Our target is a bacterial hydrogenase maturation protease.

Here is its sequence: MRVLVVGVGNVLRGDDAFGIEVLRRLQTRTDLSGVEFFESGIAGISLVQQLMDGYDALVIVDALDRCAEPGRVFVLEPDQESLSTLGAPHESTDLHQADPEAVLRMAHALKVLPKRVWIVGCQAIGCDDLGARLSDPVARAVPVASRRVQEIIASLTSEEVCNAAP

And here is the minibinder we start from: HRFRSSRMRRFAALMARMYRLFKNGEMDFEDVLEFLEILVKAFIRENDDDDDDDDDELFQREIEEFRRRVRRLDQ

Backbone model:
Amino acid sequence: MRVLVVGVGNVLRGDDAFGIEVLRRLQTRTDLSGVEFFESGIAGISLVQQLMDGYDALVIVDALDRCAEPGRVFVLEPDQESLSTLGAPHESTDLHQADPEAVLRMAHALKVLPKRVWIVGCQAIGCDDLGARLSDPVARAVPVASRRVQEIIASLTSEEVCNAAP
Amino acid sequence: HRFRSSRMRRFAALMARMYRLFKNGEMDFEDVLEFLEILVKAFIRENDDDDDDDDDELFQREIEEFRRRVRRLDQ
């Protein structure tokens, strides 16, 4: 089982650092065997390139705007059949700006998307620029999102053990 | 300080993947053209070095050569 956990964002742009901060928190753990970590400043081509190495599961951690209470954590499992729409993304062609699903659509079209995919997101207040740290609600969400990612990884490991053991 | 060859290598690998899928019938010609446009936009947006004009020219040549190769196979 090869699992890739991706932290998306820019540490210099306020709440846009959320995915990176969650990833760095996860990397302090020593009990996540079979898990690889990848920091991606822009959700786009570099992630797709990394996926060419071949993985069984992908977890993307990113700040999102879903018009929810700031700091709210989401765990989404995209429907991969909806990613198979023909042609380019139906929205903006800008792979970074707001939507990890555009990256997923490209990875799917290039046949590098793993069979198991999750997005662990956090409602950002806004990416107030330059040198800013995480807003208080988003900073408090970092450990929450980290735990959700660990639960996903544990569920994948538990599935393997249960299937092997009577 | 110079990242042009790294950026070029990343994009070349993606183009090689697209070419393989196209040859295998897993992507059609229109899909390839559409994703090439996305790659060009992404390449330009990642432009952050002092020698970017050379990288852009080389990349445009790579894109045109790739497009010609795909067109030949589509015929």

Every structure here is predicted, and every binding outcome is computed from those structures rather than measured.

## Variant 1: R10T, F35M, L39D

Changing the binder by R10T, F35M and L39D is a predicted loss for binding. The first helix loses a positive charge, while the second swaps a ring for a flexible chain and a leucine for an acid. Neither design can be placed reliably on the target, so contacts cannot explain the result. The starting design remains our template, the best design so far.

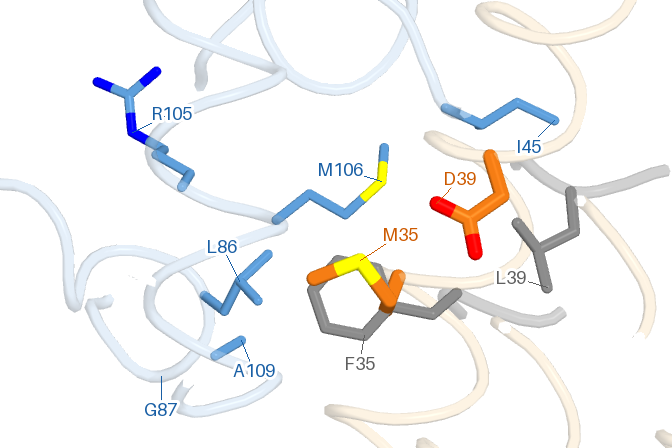
F35M and L39D, with old side chains in gray, new ones in orange, and target residues including I45, L86 and M106 in blue. Throughout, dashed lines are the polar contacts of just the one model drawn; only those that persist from model to model count as bonds in the text.

## Variant 2: E26A

The computed verdict on E26A is reduced binding. This removes a negative charge from the loop between the binder's helices. With the docking still uncertain, we cannot say why that hurts, and we keep E26.

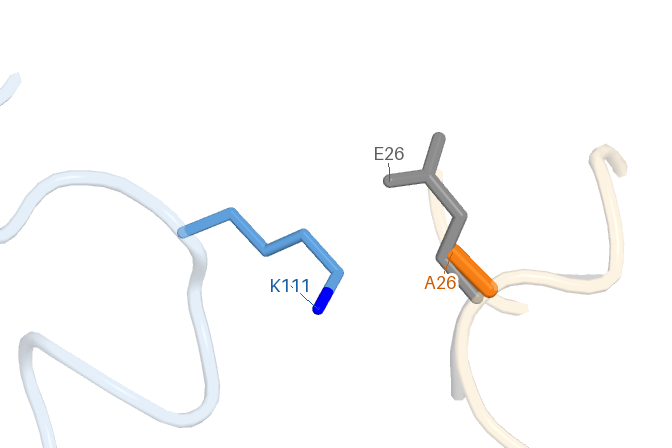
E26A, shown with target K111.

## Variant 3: I38M

Next comes I38M, which is predicted to be strongly stabilizing for binding. The binder now has a credible position on the target, with M38, on its second helix, resting against target L86 and M106. Methionine is unbranched and more flexible than isoleucine, which may let it settle between these nonpolar side chains. This becomes the template.

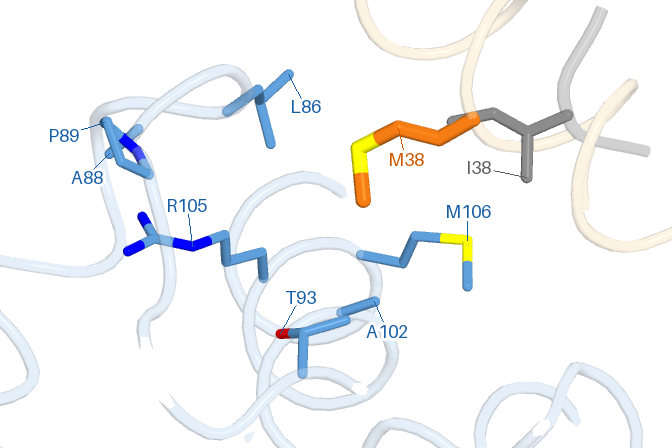
I38M, with target residues including L86, A102 and M106.

## Variant 4: F35L

F35L is a predicted gain for binding. Leucine, also on the second helix, meets the same target residues as phenylalanine: M106, A109 and L110. Nearby, binder L39 and A42 now reach target M106, while on the first helix R10 lets go of target S46, and L14 of target V48 and L110. Perhaps the smaller side chain lets the second helix sit closer. We carry L35 forward.

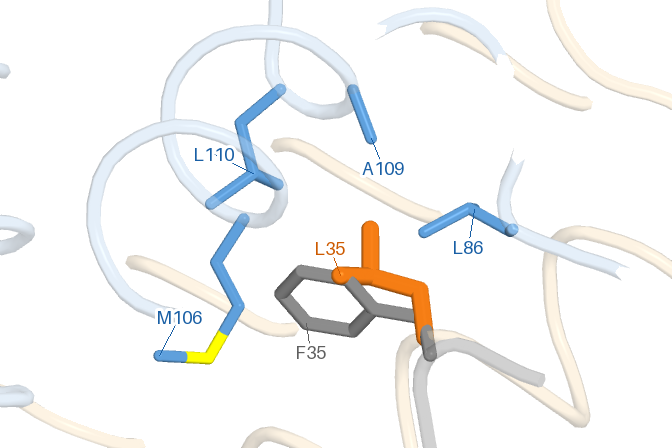
F35L, with target L86, M106, A109 and L110.

## Variant 5: L14N

The modelled verdict on L14N is greatly reduced binding. Binder L14 lies against target I45, Q49 and M52, whereas asparagine meets M52 and L110. A polar amide is probably costly to bury among those greasy neighbors, and a new hydrogen bond from binder R10 to target S46 does not make up the difference. The template stands.

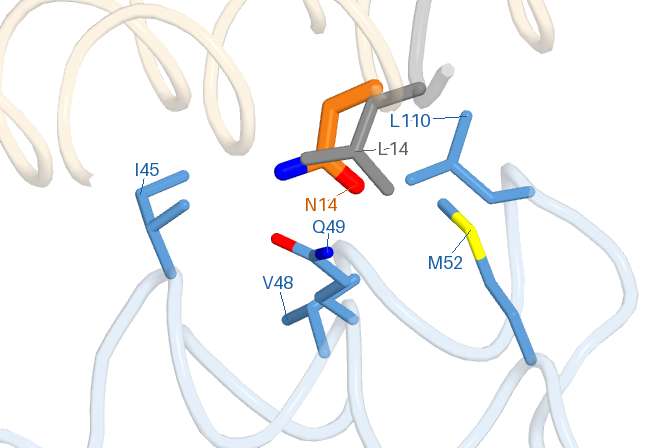
L14N, with target I45, V48, Q49, M52 and L110.

## Variant 6: E26Q

With E26Q, the prediction is neutral for binding. The loop glutamate only grazes target K111, and glutamine makes fuller contact without any clear benefit. The negative charge therefore seems dispensable here, but the template keeps E26.

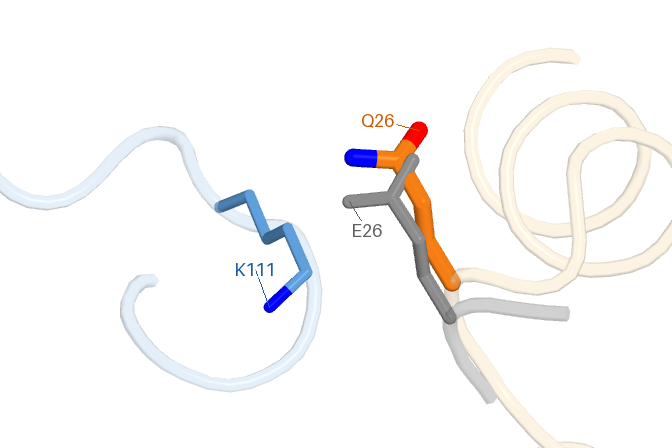
E26Q, shown with target K111.

## Variant 7: L14M, A42G, E46Q

Together, L14M, A42G and E46Q are a computed loss for binding. Methionine keeps leucine's partners and adds target V48 and L110. Glycine, however, gives up alanine's contact with target M106 and only brushes I45.

Binder E46, just past the second helix, nestles against target I42, G44 and I45 and hydrogen-bonds to the backbone of I45 and S46. That is the start of a target helix, where exposed amide groups welcome a carboxylate. Glutamine loses those bonds and touches only I45. This is a plausible cost, though we cannot separate the three changes, and none is kept.

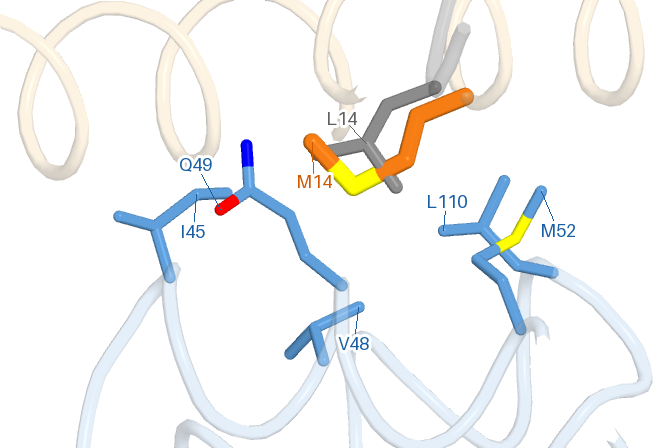
L14M, with target I45, V48, Q49, M52 and L110.

## Variant 8: L35S

The predicted verdict on L35S is much weaker binding. Leucine covers target M106, A109 and L110, while serine scarcely reaches A109. Other contacts rearrange, with binder F43 replacing F11 against target I45 and binder A42 leaving target M106. A small polar group likely leaves this hydrophobic patch poorly filled. We stay with L35.

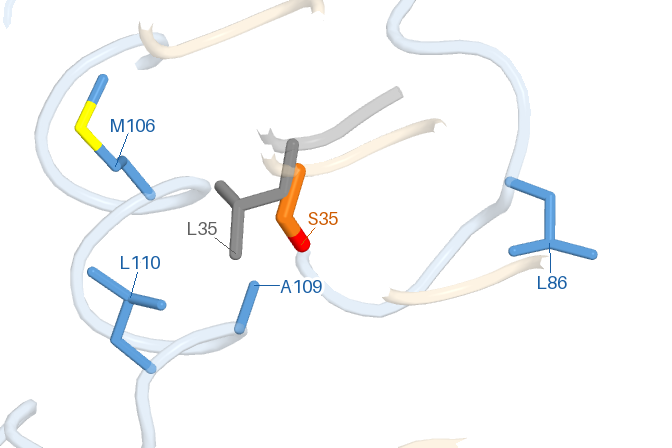
L35S, with target L86, M106, A109 and L110.

## Variant 9: R7K, R10S, R17Y

This variant combines R7K, R10S and R17Y on the first helix, and is modelled as strongly destabilizing for binding. Position 7 loses a marginal contact with target Q49, while S10 preserves a hydrogen bond to it. Y17 still leans on target M52, L110 and V112, but lacks arginine's hydrogen bonds to the backbone of L110 and K111.

Arginine suits the free carbonyls at a helix's end, so R17Y is our main suspect, although it is not tested alone. The template keeps all three arginines.

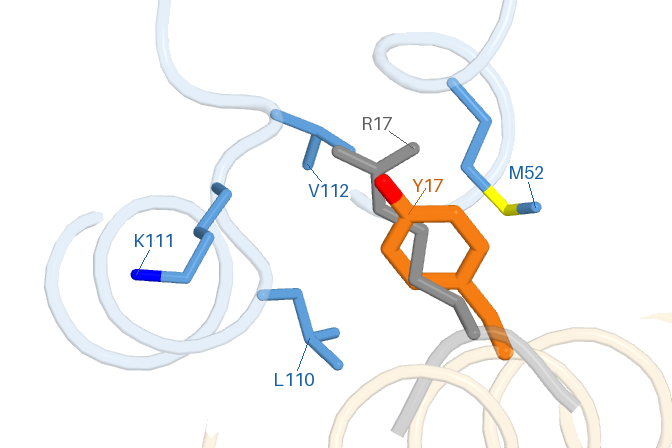
R17Y, with target M52, L110, K111 and V112.

## Variant 10: M38F

M38F is a large predicted loss for binding. The ring retains target M106 but trades L86 for P89, and binder A42 loses its contact with target M106. Being hydrophobic is apparently not enough: a rigid ring may fit poorly where methionine can bend. M38 stays.

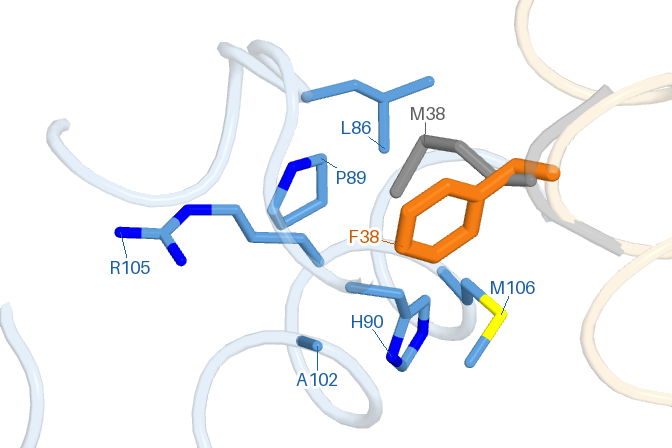
M38F, with target residues including L86, P89 and M106.

## Variant 11: L14A

The computed verdict on L14A is reduced binding. In place of leucine's contacts with target I45, Q49 and M52, alanine just skims M52 and L110. Binder R10 picks up target S46, and binder R45 picks up target I42, but a methyl group seems too small for this site. We keep the template.

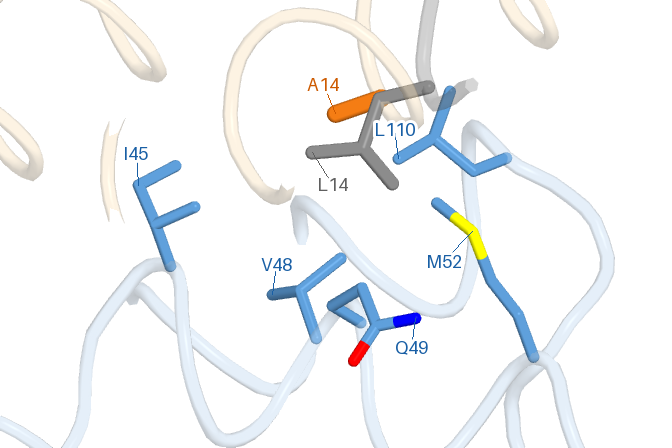
L14A, with target I45, V48, Q49, M52 and L110.

## Variant 12: L14W, E34W, L39Y

Now we take L14W, E34W and L39Y, a set predicted to be destabilizing for binding. W14 exchanges target M52 for V48 and L110. W34 extends from target L86 to P89, R105 and M106. Y39 leaves target M106 and hydrogen-bonds to Q49.

The whole binder shifts, and although its M27 gains target L110, its F11, L35 and M38 lose target I45, A109 and L86, respectively. The added bulk may be pushing well-placed residues aside. None of these changes is kept.

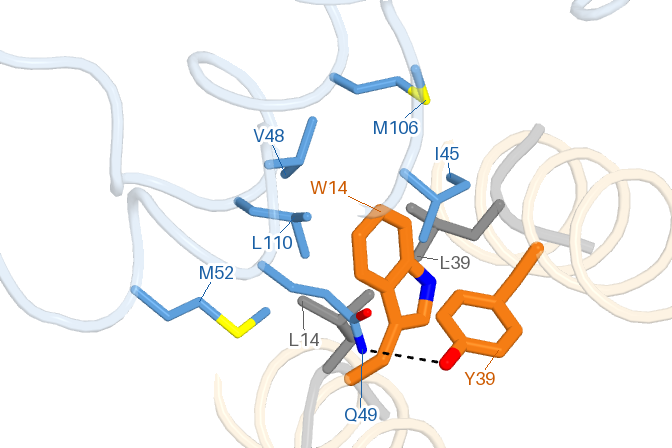
L14W and L39Y, with target residues including I45, Q49, M106 and L110.

## Variant 13: M18I

M18I is a large modelled loss for binding. On the first helix, methionine makes only glancing contact with target L110. Isoleucine sits more fully against it, while binder A42 parts from target M106. Branching near the backbone might disturb how the helices sit, but the contacts do not explain so large a drop. We retain M18.

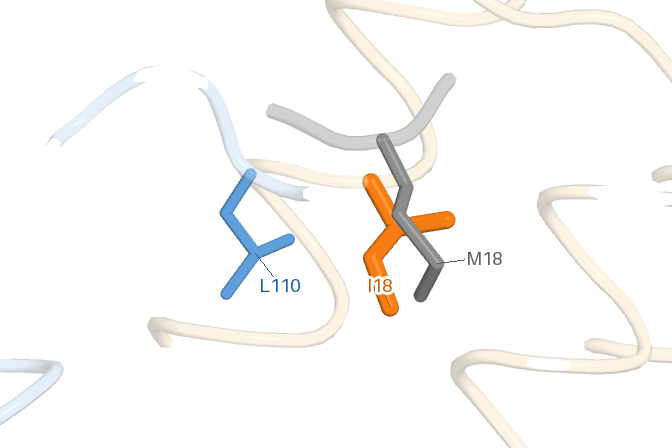
M18I, shown with target L110.

## Variant 14: L14V, E34I, R45I

The predicted verdict on L14V, E34I and R45I is improved binding. Valine keeps only target M52 among leucine's partners. I34 meets target L86, as glutamate did, but offers it a nonpolar surface. Binder position 45, previously without a stable partner, now brushes target I42 and L95.

Elsewhere, binder M27 gains target A109 and L110, and binder R10 gains target S46. Binder L35, M38 and L39 lose target A109, L86 and M106, respectively. Replacing charges near hydrophobic target residues may help, but no single change can take the credit. All three enter the template.

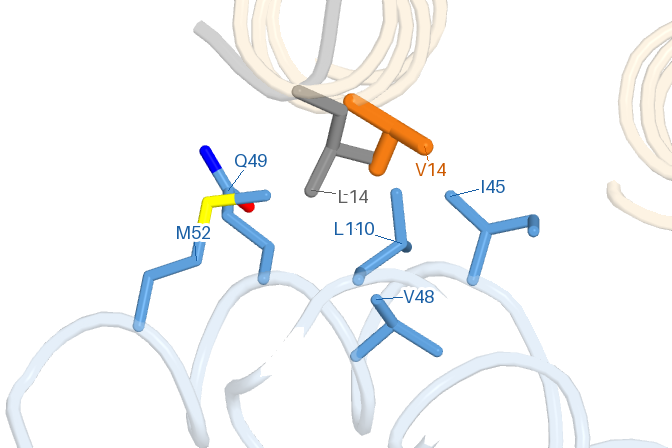
L14V, with target I45, V48, Q49, M52 and L110.

## Variant 15: A42G

Here the change is A42G alone, and it is computed to be destabilizing for binding. Alanine's methyl group rests on target I45, whereas glycine holds no lasting contact, although binder L39 regains target M106. The missing methyl and glycine's tendency to loosen helices could both contribute. We keep A42.

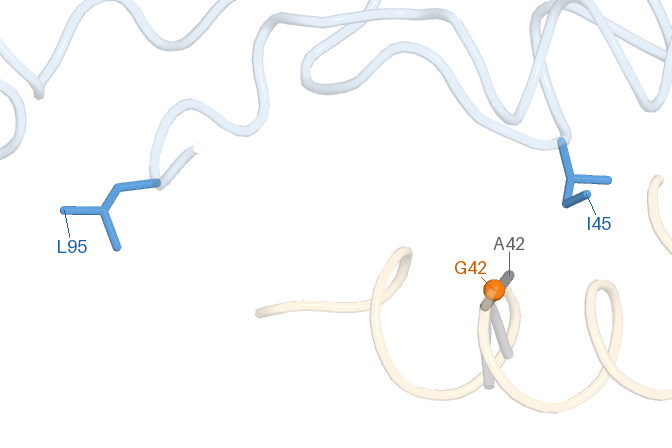
A42G, with target I45 and L95.

## What the predictions favor

The best design overall carries L14V, E34I, F35L, M38 in place of I38, and R45I. It has a confidently modelled interface and is predicted to bind far better than the start.

Here is its sequence: HRFRSSRMRRFAAVMARMYRLFKNGEMDFEDVLILLEMLVKAFIIENDDDDDDDDDELFQREIEEFRRRVRRLDQ

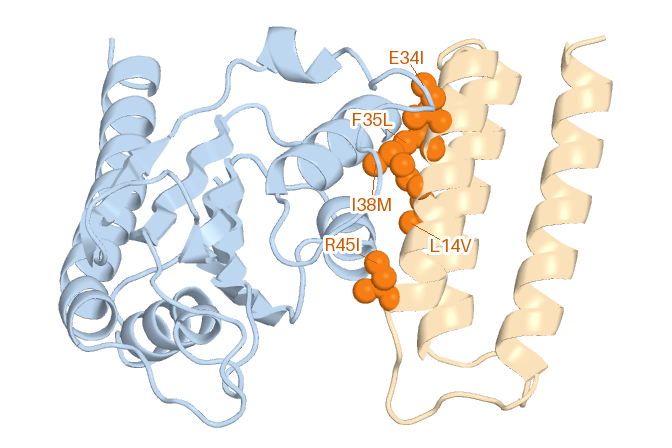
The whole final complex, with the target in pale blue, the binder in pale orange, and side chains that differ from the start as orange spheres.

So what does this target want? The predictions favor well-fitted nonpolar side chains against its L86, M106 and L110. The clearest evidence comes from the binder's second helix, where methionine at 38 beats isoleucine and phenylalanine, and leucine at 35 beats phenylalanine and serine. Alanine at binder position 42, facing target I45, beats glycine.

On the binder's first helix, they favor methionine over isoleucine at 18, and a medium aliphatic residue at 14, facing target M52. Leucine there beats alanine and asparagine, while valine appears only as part of a successful combination.

Around this core, binder R17 and E46 hydrogen-bond to the target's backbone at helix ends. Both look worth keeping, though each is replaced only alongside other changes. Overall, the predictions argue against polar or undersized residues in the core, and against aromatic rings at 35 or 38. Extra contacts alone do not reliably improve predicted binding, so size and shape appear to matter as much as hydrophobicity.